# Changing an antibody against 3-dehydroquinate dehydratase

The target was 3-dehydroquinate dehydratase from a Myxococcales bacterium.

Target sequence: MKIAVLNGPNLNLLGQREPELYGTTTLVDIEQQMQTLAEALRVELTFGQYNGEGELVTALQAADRVDGVILNAAAYTHTSIALRDAVLAIRPPVWGVHLTDPSTREDFRRIDYLADVVFNQTVGRGPEGYLVALQSLIQTLRTEG

Starting antibody Fv: VH: EVQLVESGGGLIQPGGSLRLSCAASGLTEDDYMMHWVRQAPGKGLEWVSVLINLTFPFYADSVKGRFTISRNNSKNTLYLQMNSLRAEDTAIYYCARQEDFTIRSWGQGTLVTVSS VL: DIQMTQSPSSVSASVGDRVTITCRASQGIDKQLAWYQQKPGKAPQLLIYAASTLQSGVPPRFSGSGSGTDFTLTITSLQPEDFASYYCQQYESPMQLTFGGGTKVEIK

Structure prediction before any mutation:
């Protein structure tokens, strides 16, 4: 079983900026925790982080070959019809991740172009949300296959 | 056929320490997820800890900082080091093996009694 | 932590009766819920995982349902060997597991 973990803009700065909001956990720390859990569950992971919308669209298209996708689209959640269309174009289920709850943030974050096209999402759990999403997606793939 | 046998339970005074062992047989390389679960007399089940692989432990808040889960190098023995024991730690302690997402194998438990 | 509220705490029933046990999570857990059976003096055994999937070897009189916060275990025709305590357990996070308080099923 192969799952692609795709991260959108600025997530490479996690652990460095606004530690009161996002904590001190880095993207590398998250990837290491996910890799440990995936090994225990006999799942292969690939990781990618992209600041460009087009790069993230292309990464989603390439993930059509994997069994499932975990996507934290970051700011593009609120702006990108292109990512929405990419999610609709690929066959694997896409599980969305949001580190914080957008409803408690700026008004312009209320728009979510991905919410109704992703298979499911994990919201407001911080870095732990990636582990929650990974376990939930693996279970979905194994019980619905 | 996975078999789990706990040992090391007994009577201990509050503030004391005790180390539980779980001897495991019939394990495969995919047995990376081992748990401790306890049950106070006449009460329900309470999750205590998990060890994912050899290096990635998680703990219930009630035991965090006092208990340490580990395995030996051959992966056939799981340990629970219990320090600063309290009366509320009195329970039967089960060693448990997770397969996929749920606990599929349990030992018969070892009784820990914390009393003055 | 996700709290699991299980009800009833006990039920008395006759052989052949339908028994329903409910479990409520303090927050959404999708289908990340298991049910365990524990017979007196024995360790627990898995009955159901993913809210509704029967473990291999579990009789078809057992069924599970629910998603999100509200879950149900049903025994459609109670048998003498079904005397036990039943526990729900959430596994939404691999970092923290929580059991319900349990339901003791007793024969009249």
């Amino acid at each position: 079983m192969k799952i692609a973990v795709l991260n959108g803009p600025n997530l490479n700065l996690l652990g460095q900026r606004e530690p009161e909001l996002y904590g001190t956990t880095t993207l590398v720390d998250i990837e290491q925790q996910m890799q440990t859990l995936a090994e225990a569950l006999r799942v292969e992971l690939t990781f990618g982080q992209y600041n460009g919308e087009g790069e993230l669209v292309t990464a989603l298209q390439a993930a059509d070959r994997v069994d499932g996708v975990i996507l934290n689209a970051a700011a593009y959640t609120h702006t990108s019809i292109a990512l929405r269309d990419a999610v609709l174009a690929i066959r694997p289920p896409v599980w969305g991740v949001h580190l914080t709850d957008p409803s408690t943030r700026e008004d312009f974050r209320r728009i979510d172009y991905l919410a109704d096209v992703v298979f499911n999402q994990t919201v407001g759990r911080g870095p732990e949300g990636y582990l929650v999403a990974l376990q939930s997606l693996i279970q979905t793939l194994r019980t619905e296959g | 056929e996975v078999q789990l046998v706990e040992s090391g339970g007994g009577l201990i005074q509050p503030g004391g320490s005790l180390r539980l062992s779980c001897a495991a047989s019939g394990l495969t390389e995919d047995d990376y997820m081992m748990h401790w679960v306890r049950q106070a007399p006449g009460k329900g089940l309470e999750w205590v800890s998990v060890l994912i692989n050899l290096t990635f432990p998680f703990y219930a808040d009630s035991v965090k900082g006092r208990f340490t889960i580990s395995r030996n190098n051959s992966k056939n023995t799981l340990y629970l080091q219990m320090n600063s024991l309290r009366a509320e730690d009195t329970a039967i302690y089960y060693c448990a093996r997770q397969e996929d997402f749920t606990i599929r194998s349990w030992g018969q438990g070892t009784l820990v009694t914390v009393s003055s | 932590d996700i709290q699991m509220t299980q009800s009833p705490s006990s039920v008395s029933a006759s052989v052949g009766d339908r028994v329903t046990i409910t479990c409520r999570a303090s927050q959404g857990i999708d289908k990340q819920l298991a049910w365990y059976q524990q017979k007196p003096g024995k360790a627990p055994q898995l009955l159901i995982y993913a809210a509704s999937t029967l473990q291999s070897g579990v009789p078809p009189r057992f069924s599970g349902s629910g998603s999100g916060t509200d879950f149900t275990l049903t025994i459609t025709s109670l048998q003498p060997e079904d005397f036990a305590s039943y526990y729900c357990q959430q596994y939404e996070s691999p970092m923290q597991l929580t059991f319900g308080g349990g339901t003791k099923v007793e024969i009249k």

All structures and effects of sequence changes were inferred from computational predictions, not measured. Numbering is sequential along each chain; HC and LC mark the antibody's heavy and light chains, and unprefixed residues are the target's.

## Step 1: HC I52->W and LC Y91->Q

HC I52, in CDR-H2, packed on T36. LC Y91, in CDR-L3, hydrogen-bonded to Q139, packed against it, and bonded to Q135 through a backbone contact.

In the prediction, the pair appeared to compromise binding severely, and the starting design remained the incumbent, the best so far. The variant could not be placed reliably on the target. Tryptophan may have crowded the helix at T36, or glutamine may have failed to replace the tyrosine's packing.

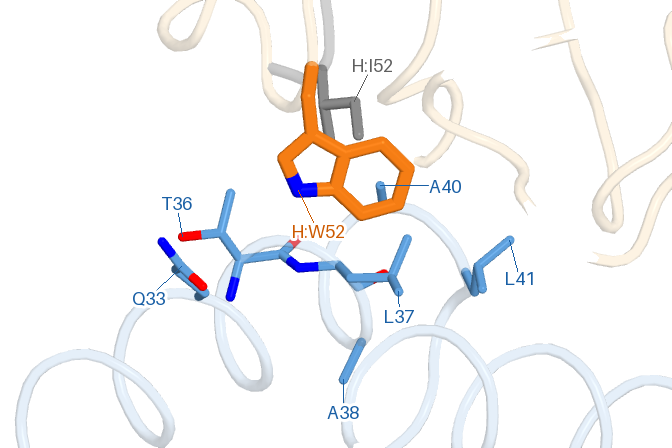
HC I52->W, overlaid on the earlier pose near T36, L37 and A40, with the old side chain gray, the new one orange and target residues blue. Here and below, any dashes link polar atoms that lie close in one sampled model; the description keeps to bonds found in a majority of the models.

## Step 2: HC F56->D and LC Q32->N

HC F56 lay against Q33 and T36, while LC Q32, in CDR-L1, packed on S136 and hydrogen-bonded to Q139.

Introducing these changes kept predicted affinity about the same, so the incumbent stayed. HC D56 lost Q33 but added a hydrogen bond to its packing on T36, and LC N32 bonded to both S136 and Q139. The new polar contacts may have roughly offset the lost packing.

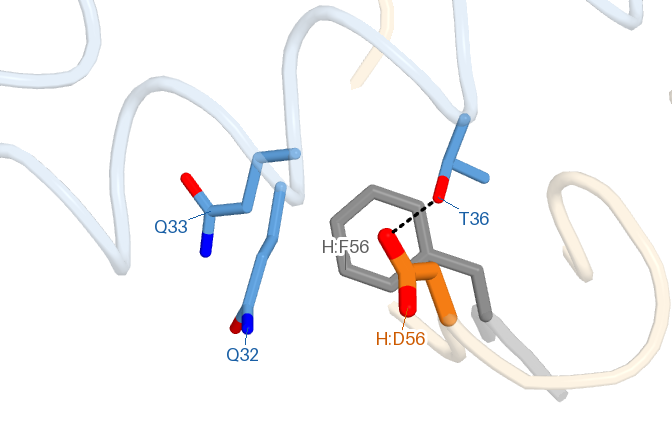
HC F56->D beside target residues Q32, Q33 and T36.

## Step 3: LC Q32->N and LC E92->Y

LC Q32 contacted S136 and Q139. LC E92 formed a salt bridge with R125 and packed on V132.

According to the model, the pair likely enhanced binding, and both changes entered the incumbent. LC N32 again bonded to S136 and Q139, LC Y92 packed on R125 and V132, and LC Q27 gained a hydrogen bond to R125. An aromatic ring can lie against both arginine and valine, which may have outweighed the lost salt bridge.

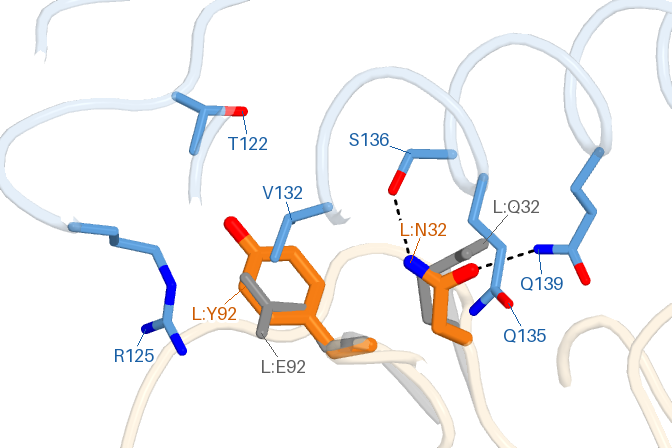
LC E92->Y and LC Q32->N with R125, V132, S136 and Q139.

## Step 4: HC T55->K and HC E99->D

HC T55 only grazed T36, and HC E99, in CDR-H3, had no lasting target contact.

Predicted binding stayed about where it was, and neither change was kept. Neither new side chain engaged the target consistently, which probably explained the lack of effect.

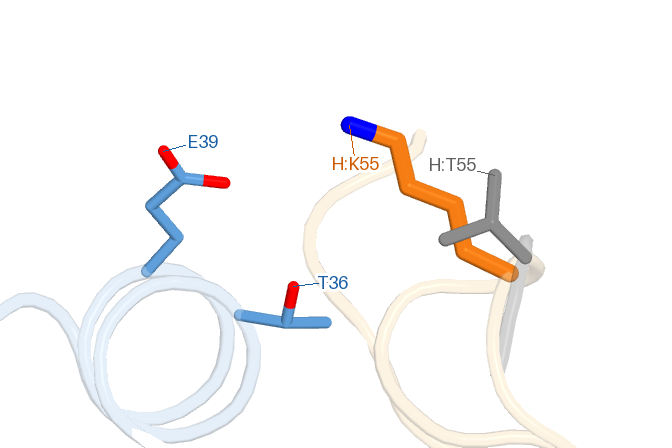
HC T55->K near T36 and E39.

## Step 5: HC F101->L and LC Y91->D

HC F101, in CDR-H3, packed among L41, Q135, I138, Q139 and R142. LC Y91 held the neighboring contacts with Q135 and Q139.

Together the changes probably impaired binding greatly, by the model's estimate, and were discarded. No dependable complex emerged. Leucine offers less surface than phenylalanine, and aspartate puts a charge where a ring had packed, so either could have disrupted this patch.

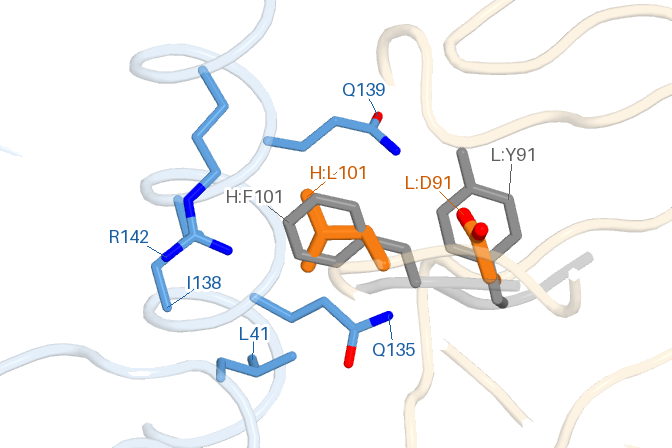
HC F101->L and LC Y91->D with L41, Q135, I138, Q139 and R142.

## Step 6: LC D30->N and LC Y92->E

LC D30 brushed W95, N120 and S136, while LC Y92 rested on R125 and V132.

The pair was a predicted loss for binding, and the incumbent stood. LC N30 made the same faint contacts. LC E92 restored the salt bridge and still touched V132, but the bond from LC Q27 to R125 disappeared. With step 3, this suggested that tyrosine suited the site better than glutamate, though neither step changed it alone.

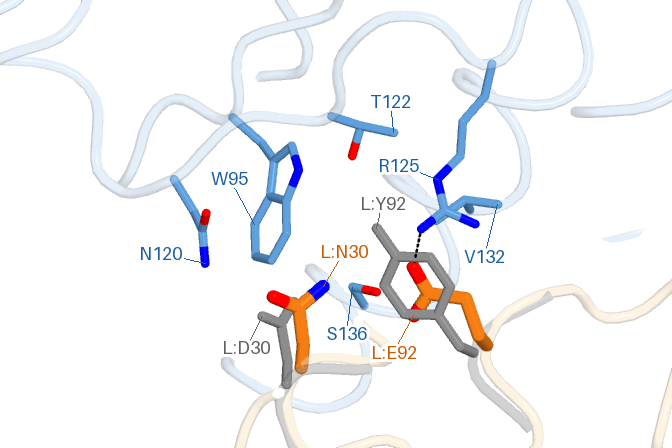
LC Y92->E and LC D30->N with W95, N120, R125, V132 and S136.

## Step 7: HC F56->D and LC M95->T

HC F56 packed on Q33 and T36, and LC M95, in CDR-L3, on E128 and L131.

In the calculation, these changes appeared to boost binding, and both were carried forward. HC D56 packed on T36 and hydrogen-bonded to it, and LC T95 bonded to E128, although HC F101 lost contact with R142. Threonine's hydroxyl suits a carboxylate partner. Since HC F56->D had been part of a neutral pair, threonine was a plausible but unproven source of the gain.

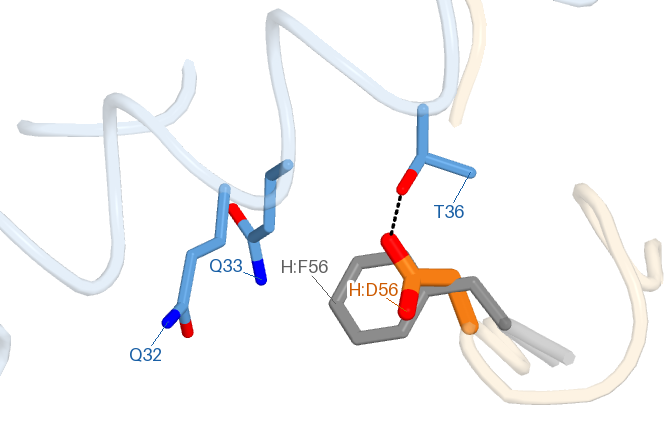
HC F56->D with target residues Q32, Q33 and T36.

## Step 8: LC Y91->T and LC T95->R

LC Y91 engaged Q135 and Q139, and LC T95 hydrogen-bonded to E128.

Introducing this pair sharply lowered predicted affinity, leaving the incumbent in place. The model found no convincing bound arrangement. Arginine might have paired with E128 but may have been too long for the space. Removing the LC Y91 ring was another suspect, as it was shared with steps 1 and 5.

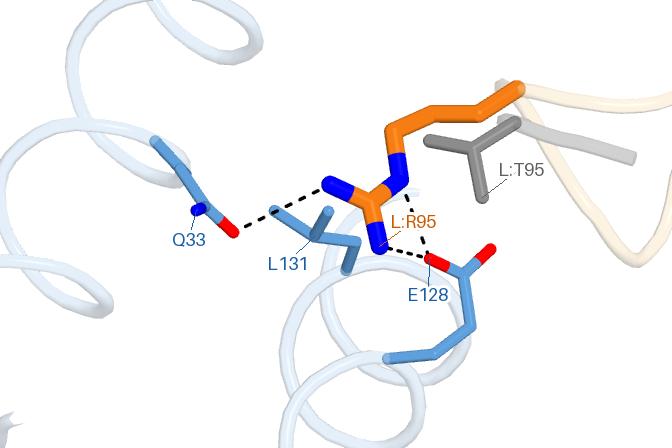
LC T95->R near Q33, E128 and L131.

## Step 9: HC E99->D and LC T53->K

Neither HC E99 nor LC T53, in CDR-L2, touched the target consistently.

From what the model said, the changes likely strengthened binding, and the variant became the incumbent. HC D99 just reached R42, LC K53 grazed T143, and HC F101 regained its packing on R142. These modest contacts did not clearly explain the gain.

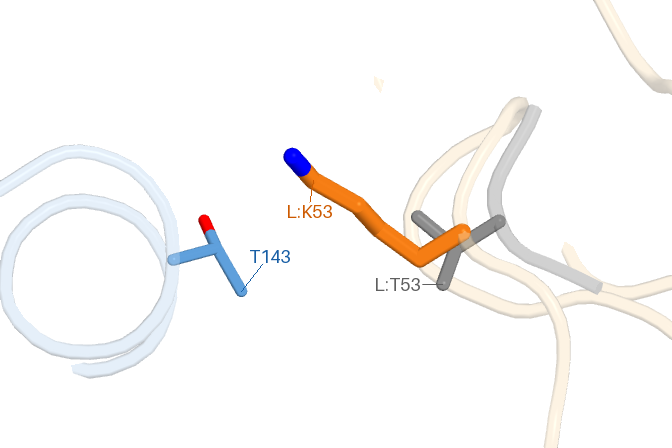
LC T53->K beside T143.

## Step 10: LC A50->G and LC S93->D

LC A50 lightly touched Q139 and T143, and LC S93 hydrogen-bonded to E128.

Predicted binding went down, and the pair was dropped. LC G50 lost steady contact, while LC D93 formed a salt bridge with R125 and packed on V132. Elsewhere, LC N32 lost its bond to S136, LC T95 its bond to E128, and LC Y91 its packing on Q139. Replacing a hydroxyl with a negative charge near E128 may have shifted the loop, and glycine may have loosened the contacts around Q139.

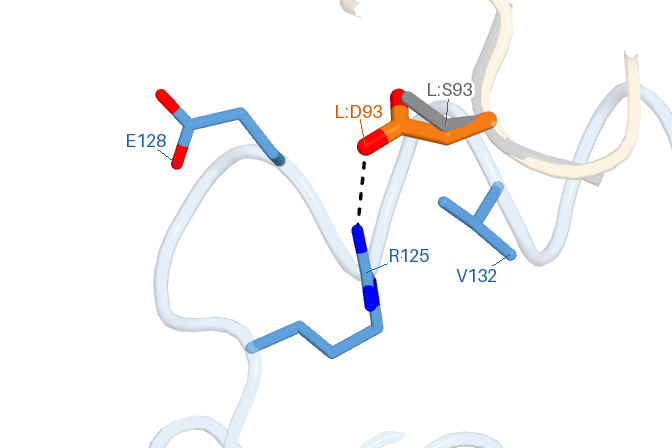
LC S93->D with R125, E128 and V132.

## Step 11: LC Y92->T and LC P94->L

LC Y92 packed on R125 and V132, and LC P94 sat among L37, L131, V132 and Q135.

These changes probably weakened binding greatly, as modelled, and were not kept. LC T92 retained only V132, and LC L94 touched L37, L41 and Q135, leaving L131 and V132. New hydrogen bonds appeared, including LC N32 to Q135, but LC Q27 lost R125, HC I52 lost L37 and HC F101 lost R142. The interface seemed to have shifted, perhaps for lack of the tyrosine's surface or the proline's compact, rigid ring.

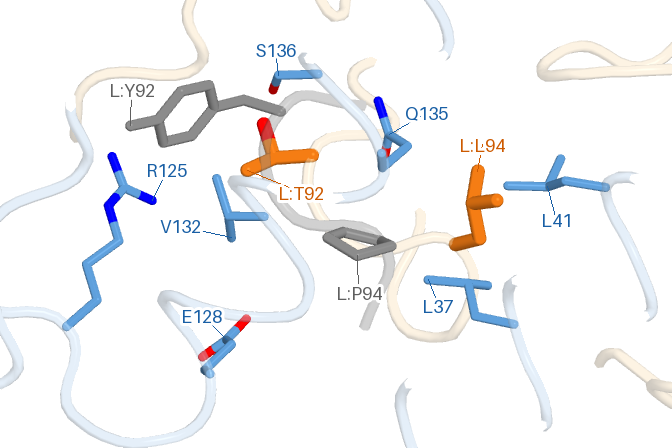
LC P94->L and LC Y92->T with L37, L41, R125, V132 and Q135.

## Step 12: HC T55->K and HC D100->E

HC T55 skimmed T36, while HC D100 formed salt bridges with R42 and R142.

The pair was a predicted gain for binding and joined the incumbent. HC K55 packed on T36 and formed a salt bridge with E39, and HC N53 gained packing on A40. HC E100 kept only the R142 bridge, and HC R97 came close to the like-charged R42. The lysine had made no steady contact in step 4, so any benefit from it apparently depended on the surrounding changes.

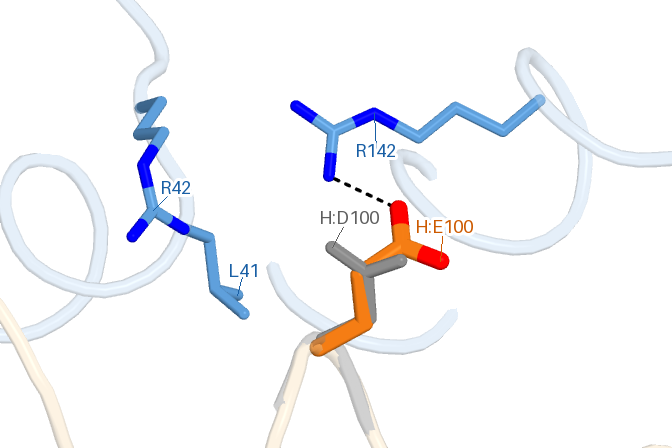
HC D100->E with L41, R42 and R142.

## Step 13: HC I52->L and LC T95->S

HC I52 packed on T36 and L37. LC T95 by now only brushed E128 and L131.

In the prediction, the pair appeared to compromise binding, so the incumbent remained. HC L52 merely grazed T36, and LC S95 grazed E128. HC Y32 gained packing on A40, but HC N53 lost it, and HC K55 lost both T36 and E39. Leucine branches farther from the backbone than isoleucine, which may have unsettled CDR-H2, though serine's contribution could not be separated.

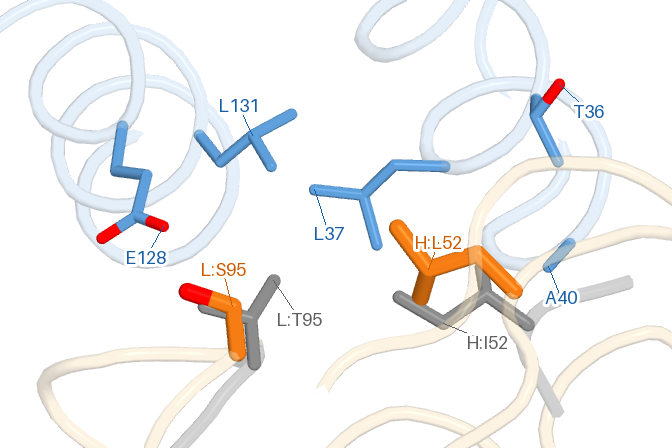
HC I52->L and LC T95->S with T36, L37, A40, E128 and L131.

## Step 14: HC E29->I and HC F101->R

HC E29, in CDR-H1, packed on R42 and formed a salt bridge with it. HC F101 lay among L41, Q135, I138 and Q139.

Introducing these changes lowered predicted affinity drastically, and they were rejected. No trustworthy pose was obtained. Isoleucine could not keep the salt bridge, and arginine brought a positive charge to a partly hydrophobic patch near R142; either might have been responsible.

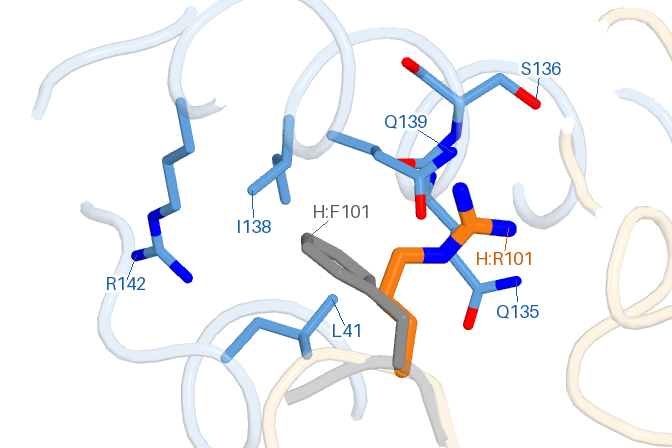
HC F101->R, overlaid on the earlier pose near L41, Q135, I138, Q139 and R142.

## The final design

The best design was the incumbent from step 12, with a confidently modelled interface and far better predicted binding than the start. It carried HC T55->K, F56->D, E99->D and D100->E, and LC Q32->N, T53->K, E92->Y and M95->T.

Final sequence: VH: EVQLVESGGGLIQPGGSLRLSCAASGLTEDDYMMHWVRQAPGKGLEWVSVLINLKDPFYADSVKGRFTISRNNSKNTLYLQMNSLRAEDTAIYYCARQDEFTIRSWGQGTLVTVSS VL: DIQMTQSPSSVSASVGDRVTITCRASQGIDKNLAWYQQKPGKAPQLLIYAASKLQSGVPPRFSGSGSGTDFTLTITSLQPEDFASYYCQQYYSPTQLTFGGGTKVEIK

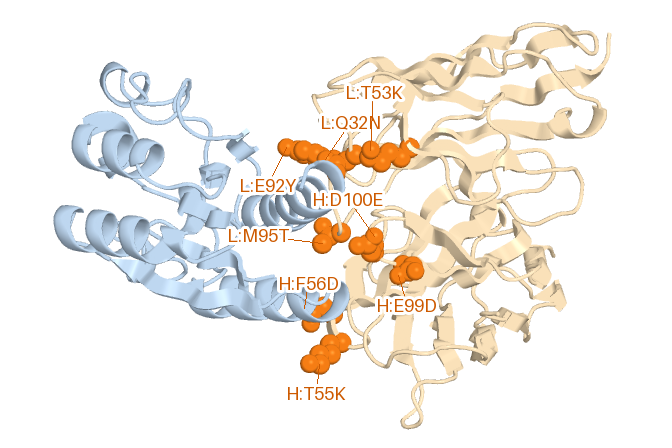
The final complex, with the target pale blue, the binder pale orange and side chains that differ from the start as orange spheres.

## What the predictions favored

Because changes came in pairs, each single-position preference was an inference. At the mostly helical site, the predictions favored keeping aromatic rings at HC F101, against L41 and I138, and LC Y91, against Q139. They also favored compact hydrophobic side chains at HC I52, on T36 and L37, and LC P94, on L37, L131 and V132, with LC Y92 covering R125 and V132.

Around these, the preferred design had small polar partners: LC N32 for S136 and Q139, LC S93 and T95 near E128, and HC D56 beside T36. Opposite charges paired HC E29 with R42, HC K55 with E39, and HC E100 with R142.

The pairs to avoid most were those replacing HC F101, LC Y91 or LC P94, or putting tryptophan at HC 52. Acidic residues at LC 92 or 93 also came with weaker predicted binding despite forming salt bridges with R125, so the predictions favored preserving the packing and hydrogen bonds there over adding a charge pair.